# Nanobody variants against a bacterial thioredoxin family protein

The target, a bacterial thioredoxin family protein: MTVKIEFLYSKATGRSPEAEEALRLALEATDPSIEVTYIEVDGMEDARAKRFLGSPSIRVNGIDVEYGEREPDEYQSGTRYYNTPQGWKPYPHARLIANAILEAQTRAGR

The starting nanobody: QLQLVESGGGLVQAGGSLRLSCTASGRSYEMGWFRQGPGKEREFVASILGAGGTTYYADSVKGRFTISRDNAKNTLYLQMNSLKSEDTAVYYCAKDRYDGDDEDEQYGSTVNVWGKGTRVTVSS

Modelled complex:
Amino acid sequence: MTVKIEFLYSKATGRSPEAEEALRLALEATDPSIEVTYIEVDGMEDARAKRFLGSPSIRVNGIDVEYGEREPDEYQSGTRYYNTPQGWKPYPHARLIANAILEAQTRAGR
Amino acid sequence: QLQLVESGGGLVQAGGSLRLSCTASGRSYEMGWFRQGPGKEREFVASILGAGGTTYYADSVKGRFTISRDNAKNTLYLQMNSLKSEDTAVYYCAKDRYDGDDEDEQYGSTVNVWGKGTRVTVSS
Repeated sequence: MTVKIEFLYSKATGRSPEAEEALRLALEATDPSIEVTYIEVDGMEDARAKRFLGSPSIRVNGIDVEYGEREPDEYQSGTRYYNTPQGWKPYPHARLIANAILEAQTRAGR
Repeated sequence: QLQLVESGGGLVQAGGSLRLSCTASGRSYEMGWFRQGPGKEREFVASILGAGGTTYYADSVKGRFTISRDNAKNTLYLQMNSLKSEDTAVYYCAKDRYDGDDEDEQYGSTVNVWGKGTRVTVSS
């Protein structure tokens, strides 16, 4: 099973350069060949349809890097804040992404 | 069980000052403030780490607002000076669900515990 990544972002915020850098570092640490699909989310109706948890969000094989297989309580179209060693940031830490990729690779037998 | 209780909001004239407080039940690694102005999405204001006391501020409030915490009382403060009408909002105390010191578990969380908010109105 091939690992696939979705990078979701709101139209309002655009693609966070810091989130893209975190993703690049995570790919470098795991598998730079993994395919990334970028998905723009526009407004709350679209956020519900796409199960968007806020900008930015990253999914590995359709599973959110924070929530895993847990169901979230709410969807939103706004900015999502992540816990990092440098405090709350509007982008995930690379380690969160890398851990999710490694878990997906383990399930795939890769 | 996890509760955040804000206080200190009110009506203040532009240029004035106001101090918000938030009492939390349970431990927290990082606590902070968000605000939601009329017709706007909730935005980050300031946060502070429990360990080391490092602080972070949104550009719009830097130099005017000061965040602090009293870990013994599990209380978070936001001193707001030089208030502007643009600061009018409901202010929310917030934390993530992480309350330990395991770095890997820390990075698996987001800010998702919120108080009910305290309203600040800045008049001209």

The site consists mostly of target loops, which present the aromatic Tyr81 and Trp88, the stretch from Asn83 to Gly87, and Glu66. A helix adds Arg95. In the starting design, binder Phe34, Phe44 and Val111 lie against both aromatic rings, while binder Gln106 and Ser109 use their backbones to hydrogen-bond to target Asn83. Numbering is sequential along each chain and follows no antibody scheme.

All structures and rankings here are computed predictions, untested by experiment. Each variant is compared with the parent sequence, meaning the best design up to that point.

## E30N/G100S

What happens with asparagine at binder position 30 and serine at 100? The variant ranks about level with the parent sequence, which is kept. Glu30 rests on target Gly87 and Trp88 and hydrogen-bonds to the Trp88 backbone. Asn30 still touches Trp88 but bonds to target Asn83, an exchange that may offset contacts lost elsewhere. Position 100 makes no lasting contact in either form.

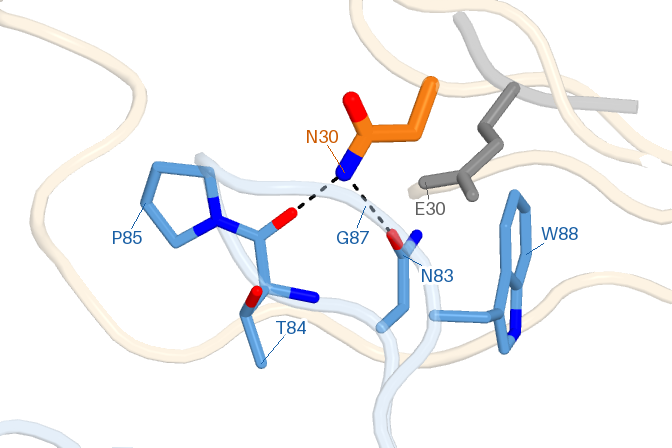
E30N near target Asn83, Gly87 and Trp88, with the old side chain gray, the new one orange and target residues blue. Here and below, any dashes link polar atoms that lie close in one sampled model; some don't hold up in repeat predictions, and the text doesn't count them.

## S109G/T110G

How does the binder fare with glycines at 109 and 110? Its rank is essentially unchanged, and the parent sequence stays. Position 109 gives up its backbone hydrogen bond with target Asn83. Thr110's packing against target Glu66, Arg80 and Tyr82 also goes, though Gly110 bonds to Glu66 through its backbone. Neither side chain appears essential.

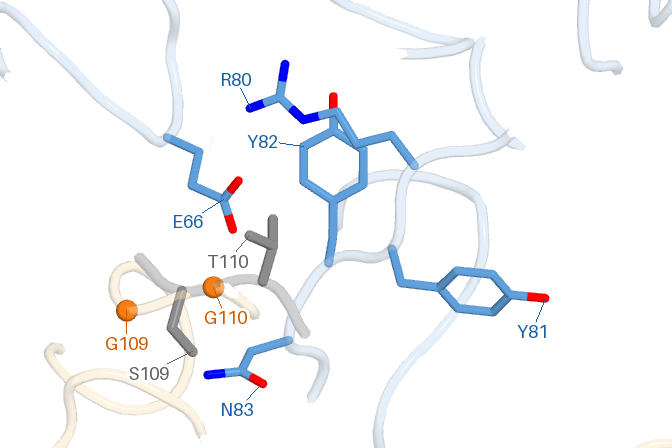
S109G/T110G beside target Glu66, Arg80, Tyr82 and Asn83.

## D104Q/T110W

What follows when binder Asp104 becomes glutamine and Thr110 tryptophan? This variant ranks worse. In the parent sequence, Asp104 forms a salt bridge with target Arg95, and Thr110 hydrogen-bonds to target Glu66. The variant cannot be placed reliably on the target, so its contacts are unknown. The lost charge, the bulky ring or both could be responsible.

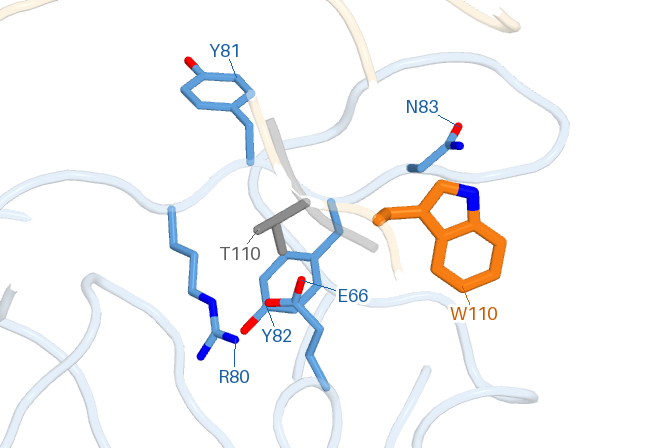
T110W laid onto the parent's pose, near target Glu66, Arg80 and Tyr82.

## S47M/T110M

How do methionines at binder positions 47 and 110 compare? They score below the parent sequence. Ser47 normally sits against target Trp88, and Thr110 against target Glu66, Arg80 and Tyr82. With the longer side chains, no dependable binding arrangement emerges. Crowding is plausible at either position, but the pair does not show which.

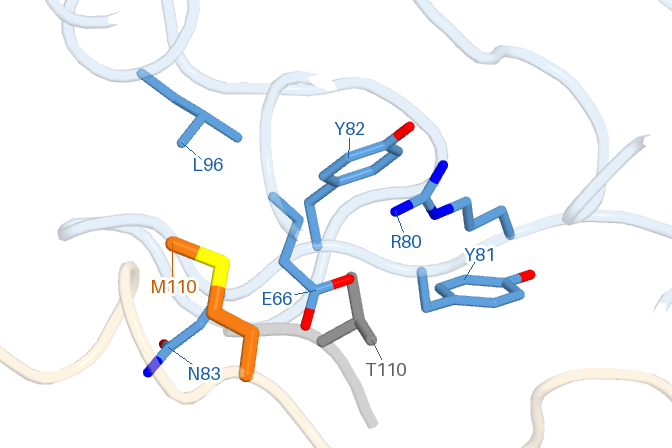
T110M laid onto the parent's pose, near target Glu66, Tyr82 and Leu96.

## L49I/E105L

What comes of isoleucine at binder position 49 and leucine at 105? The variant ranks better and becomes the parent sequence. Leu49 only grazes target Gly87, and Ile49 has no consistent contact. Glu105 has none either, while Leu105 just reaches target Asn83. Binder Asp96 also moves its hydrogen bond from target Asn83 to Trp88. These small changes do not clearly explain the gain, and neither mutation can be credited alone.

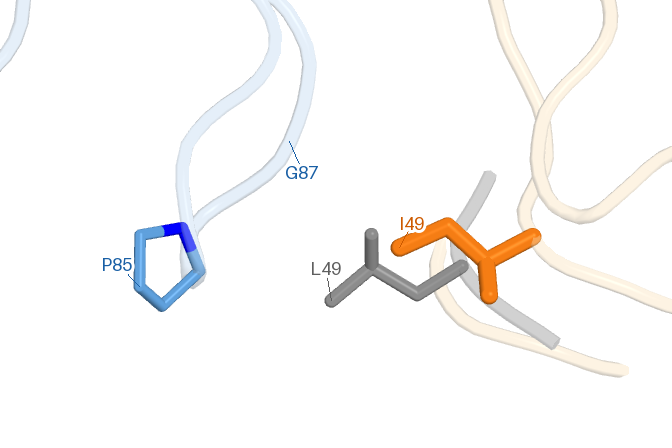
L49I near target Pro85 and Gly87.

## V111W

What does tryptophan do in place of binder Val111? It scores far below the parent sequence. Valine fits against target Tyr81 and Trp88 while its backbone hydrogen-bonds to that of Tyr81. With tryptophan, the binder's position becomes uncertain. The large indole ring probably cannot fit where a compact side chain meets two target rings.

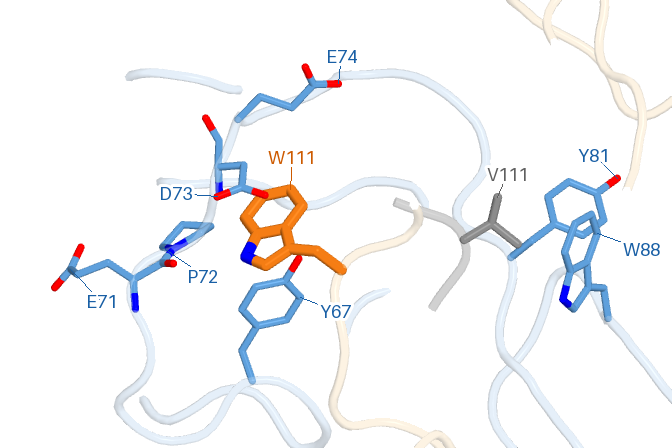
V111W laid onto the parent's pose, among target Tyr67, Tyr81 and Trp88.

## G32L/V111W

And if leucine replaces binder Gly32 alongside that tryptophan? The pair also ranks far worse. Gly32 lightly touches target Trp88, the ring that Val111 also meets, and the variant has no trustworthy modelled complex. Since V111W causes a large drop by itself, this says little about leucine.

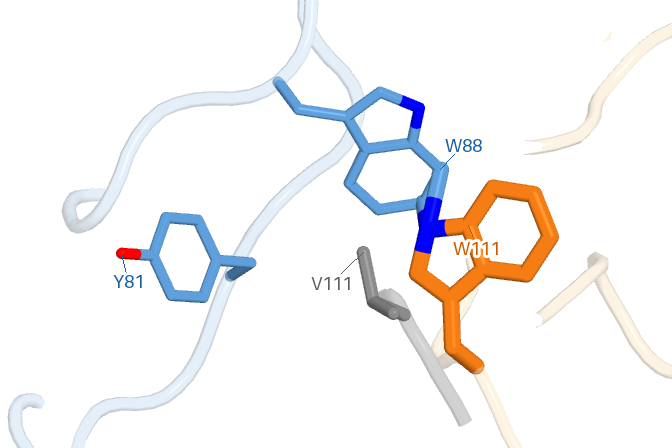
V111W beside target Tyr81 and Trp88.

## G32N

What is the effect of changing only binder Gly32, to asparagine? The variant scores far below the parent sequence. Glycine makes only glancing contact with target Trp88, yet replacing it leaves no well-defined pose. A likely reason is that the absence of a side chain leaves room for the target's ring. A residue can matter for the space it leaves open.

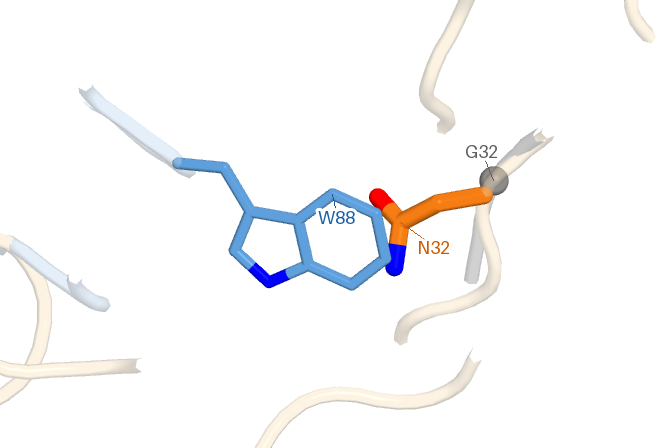
G32N laid onto the parent's pose, next to target Trp88.

## A94P/S109K

Where do proline at binder position 94 and lysine at 109 leave the design? It ranks far worse. Ala94 brushes target Trp88, and Ser109 pairs backbone to backbone with target Asn83, but the new residues cannot be located with confidence. Proline removes a backbone hydrogen-bond donor and could disturb the nanobody framework, while lysine adds length and charge. Either might account for the drop.

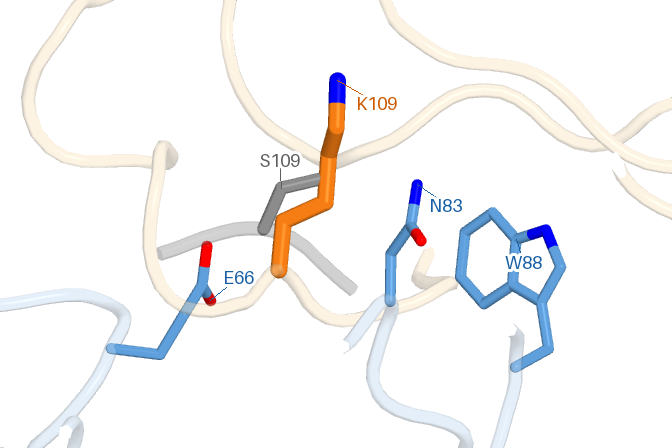
S109K near target Glu66, Asn83 and Trp88.

## S109D

How does aspartate alone perform at binder position 109? It scores far below the parent sequence. Serine's backbone bond to target Asn83 is one that aspartate could in principle keep, yet the variant finds no convincing placement. The side chain is the likely cause, through added bulk or a negative charge near target Glu66.

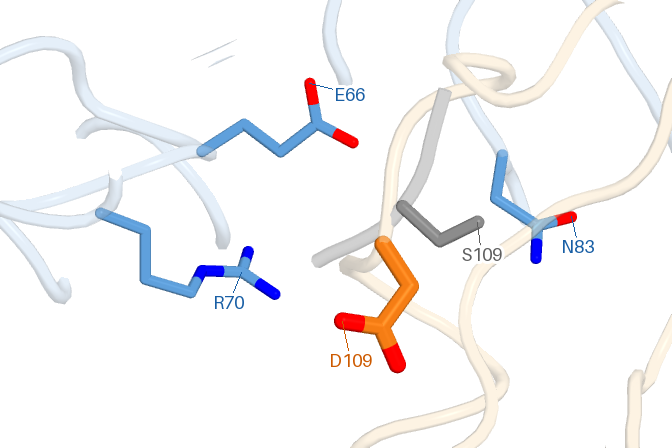
S109D near target Glu66, Arg70 and Asn83.

## Q106F/S109G

What happens when binder Gln106 becomes phenylalanine and Ser109 glycine? The variant ranks far better and is the new parent sequence. Where Gln106 offers a backbone hydrogen bond to target Asn83, Phe106 lies across Asn83, Thr84 and Pro85. Aromatic rings often pack well against proline and neighboring backbone. Position 109 trades its bond with target Asn83 for a backbone bond to target Arg70.

The binder also shifts on the target. Its Tyr29 now hydrogen-bonds to the backbone of target Pro85, its Arg42 forms a salt bridge with target Glu74, and its Arg97 is no longer close to the like charge of target Arg70. Binder Asp96 loses its bond to target Trp88. The gain belongs to the two mutations together and may partly reflect this repositioning.

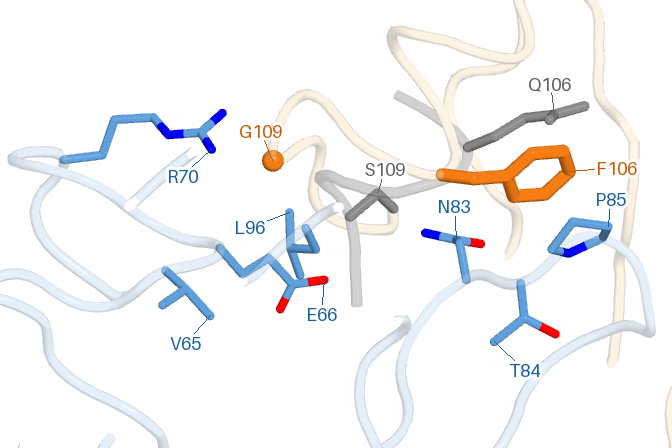
Q106F/S109G with target Arg70, Asn83, Thr84 and Pro85.

## E30D/G108N

What about aspartate at binder position 30 with asparagine at 108? This combination scores far below the parent sequence. Glu30 reaches the backbone of target Trp88, and Gly108 skims target Leu96. The variant's own contacts are too uncertain to describe. Aspartate keeps the charge but may be too short for the hydrogen bond, or asparagine may crowd the target helix.

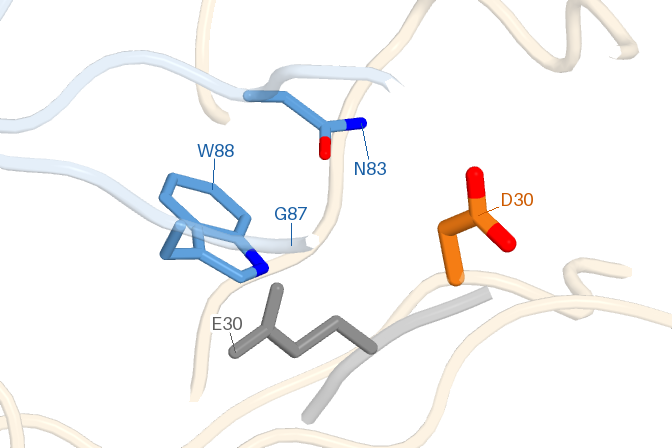
E30D near target Asn83, Gly87 and Trp88.

## Y56N

How does asparagine compare with tyrosine at binder position 56? It scores above the parent sequence and is carried forward. Tyr56 by now has only a faint contact with target Gln86, and Asn56 has no persistent one. Elsewhere, binder Thr110 gains a hydrogen bond to target Asn83. The ring seems dispensable, and the benefit may be indirect, since local contacts do not explain it.

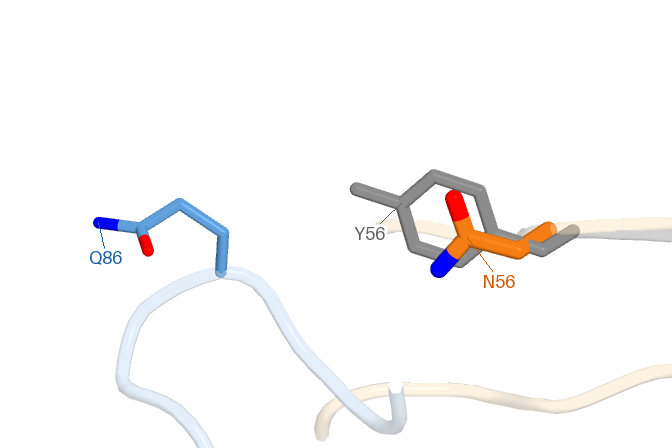
Y56N near target Gln86.

## G32N/L105I

What results from asparagine at binder position 32 together with isoleucine at 105? The variant ranks far worse. In the parent sequence, Gly32 borders target Trp88 and Leu105 now packs against target Asn83. After the mutations, the prediction settles on no reliable complex. G32N did similar harm alone in an earlier parent, so it is the likelier cause, and isoleucine's effect remains unknown.

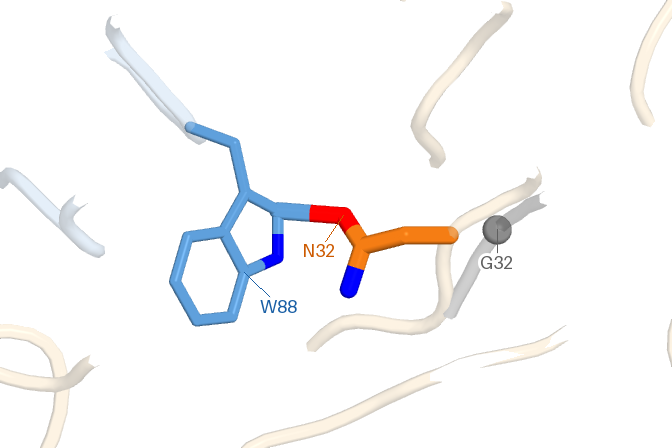
G32N next to target Trp88.

## F106Y/G108A

What do tyrosine at binder position 106 and alanine at 108 change? Together they score far below the parent sequence. Phe106 covers target Asn83 through Pro85, whereas Tyr106 hardly reaches Asn83. Ala108, like glycine, just touches target Leu96. Binder Glu103 also loses its salt bridge with target Arg95, and binder Leu105 its packing on Asn83. The added hydroxyl or methyl group may displace this binder loop.

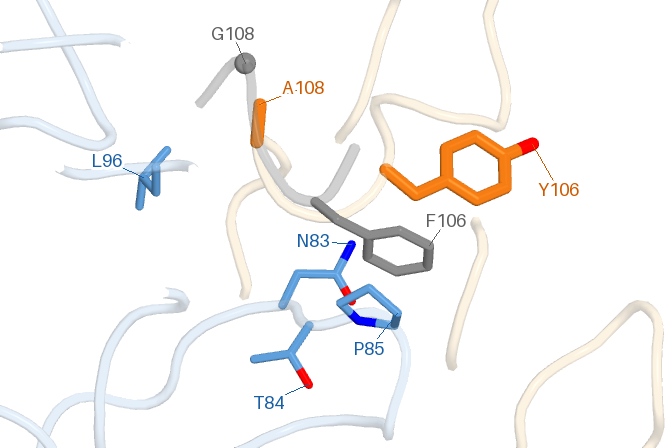
F106Y/G108A with target Asn83, Thr84, Pro85 and Leu96.

## S47A/N112D

How does the design respond to alanine at binder position 47 and aspartate at 112? It ranks far worse. Ser47 lies against target Trp88 and Asn112 hydrogen-bonds to target Asn83, but the variant yields no credible pose. Aspartate replaces a side chain that can donate hydrogen bonds with a charged acceptor, and alanine removes a hydroxyl. Either loss could matter.

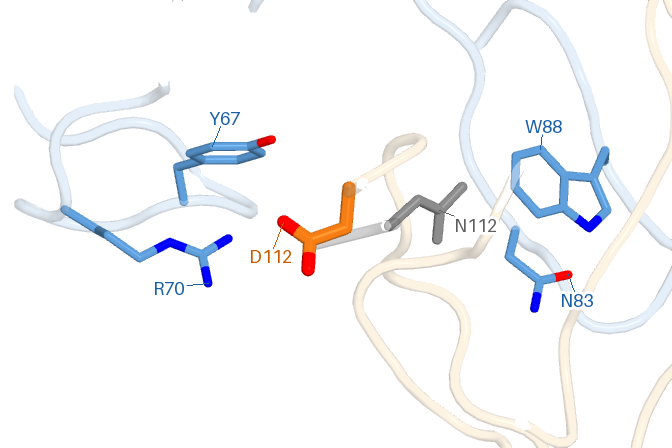
N112D among target Tyr67, Arg70, Asn83 and Trp88.

## F106S/T110S

Where do serines at binder positions 106 and 110 rank? The variant scores far below the parent sequence. Ser106 offers a backbone hydrogen bond to target Asn83 in place of the ring's broad packing. Ser110 leaves Asn83 for target Glu66 and Tyr82. The links from binder Tyr29 to target Pro85 and from binder Glu103 to target Arg95 disappear. Losing the ring is a plausible cause, though this pair does not isolate it.

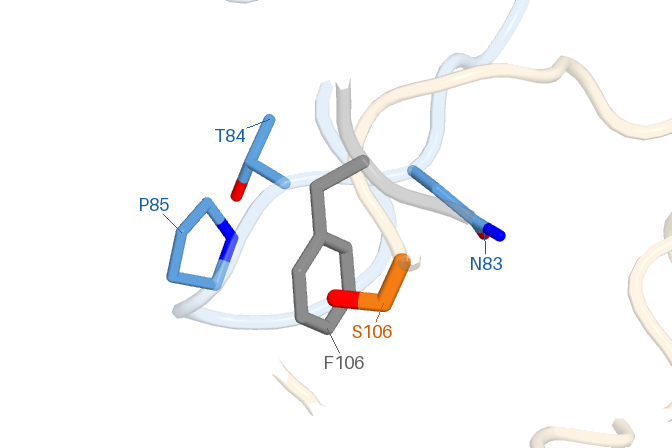
F106S beside target Asn83, Thr84 and Pro85.

## F106M/N112E

What if binder Phe106 becomes methionine and Asn112 glutamate? The result ranks far worse. Met106 keeps the packing on target Pro85 but not on Asn83 or Thr84. Glu112 lacks asparagine's bond to Asn83 and only grazes target Tyr67 and Arg70. A flexible hydrophobic chain may be a poor substitute for a flat ring, although the mutation at 112 could contribute as much.

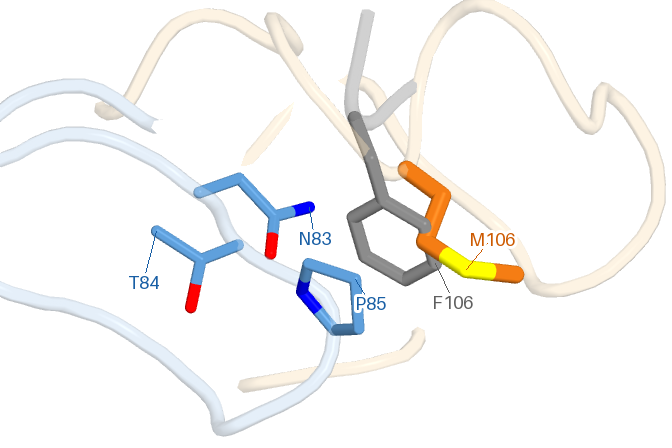
F106M beside target Asn83, Thr84 and Pro85.

## F106N

What does asparagine alone do at binder position 106? It ranks worse than the parent sequence. Asn106 packs against and hydrogen-bonds to target Asn83 and Thr84, but misses phenylalanine's contact with Pro85. Binder Tyr29, Glu103 and Leu105 lose their respective contacts with target Pro85, Arg95 and Asn83. This single mutation suggests that the ring, with the arrangement it supports, is worth more here than added hydrogen bonds.

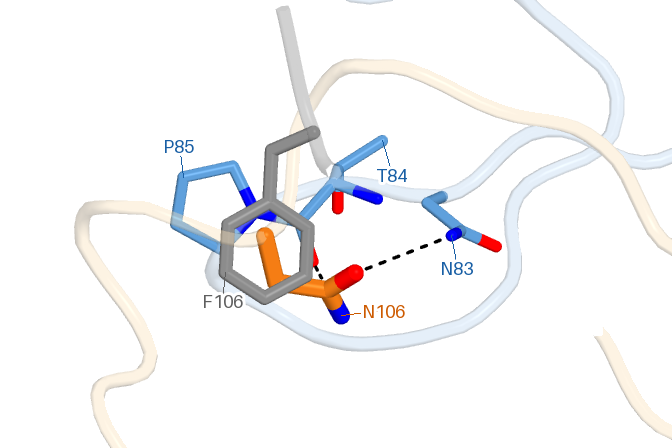
F106N beside target Asn83, Thr84 and Pro85.

## L49I/Y56N/E105L/Q106F/S109G

The best design overall carries these mutations and ranks far better than the start, with a confidently predicted interface.

Its sequence: QLQLVESGGGLVQAGGSLRLSCTASGRSYEMGWFRQGPGKEREFVASIIGAGGTTNYADSVKGRFTISRDNAKNTLYLQMNSLKSEDTAVYYCAKDRYDGDDEDLFYGGTVNVWGKGTRVTVSS

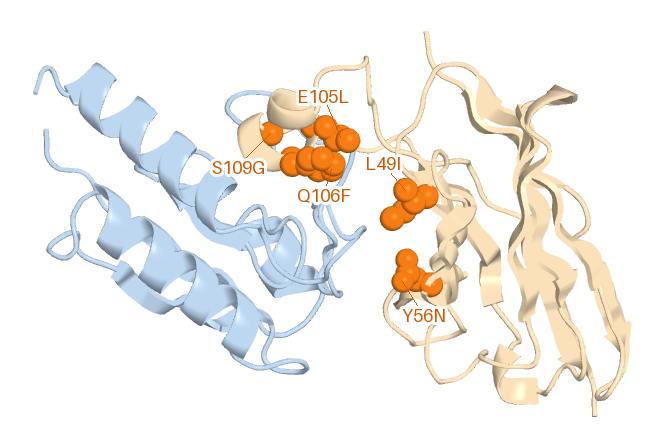
The whole final complex, with the target pale blue, the binder pale orange and side chains that differ from the start as orange spheres.

## What this target wants from a binder

The predictions favor aromatic packing around target Tyr81 and Trp88, supplied by binder Phe34 and Phe44, with small residues close by. Binder Gly32 appears to leave room for Trp88, Ser47 rests against it, and Glu30 bonds to its backbone. At binder position 111, compact valine, which ends up against target Tyr67, is preferred to tryptophan.

Along target Asn83 to Pro85, the favored design places phenylalanine at binder position 106, with leucine at 105 and tyrosine at 107 on either side. The neutral polar side chains of binder Thr110 and Asn112 hydrogen-bond to Asn83, and binder Tyr29 bonds to the Pro85 backbone. Binder Glu41 and Glu103 add polar links to target Ser77 and Arg95, while the backbone of binder Gly109 meets target Arg70.

The clearest mutations to avoid are G32N, S109D, V111W and, less severely, F106N, each of which lowers predicted interface quality alone. Bulky residues at binder positions 47 and 110, side chains at 108 and acids at 112 also look unfavorable, though that evidence comes only from paired mutations.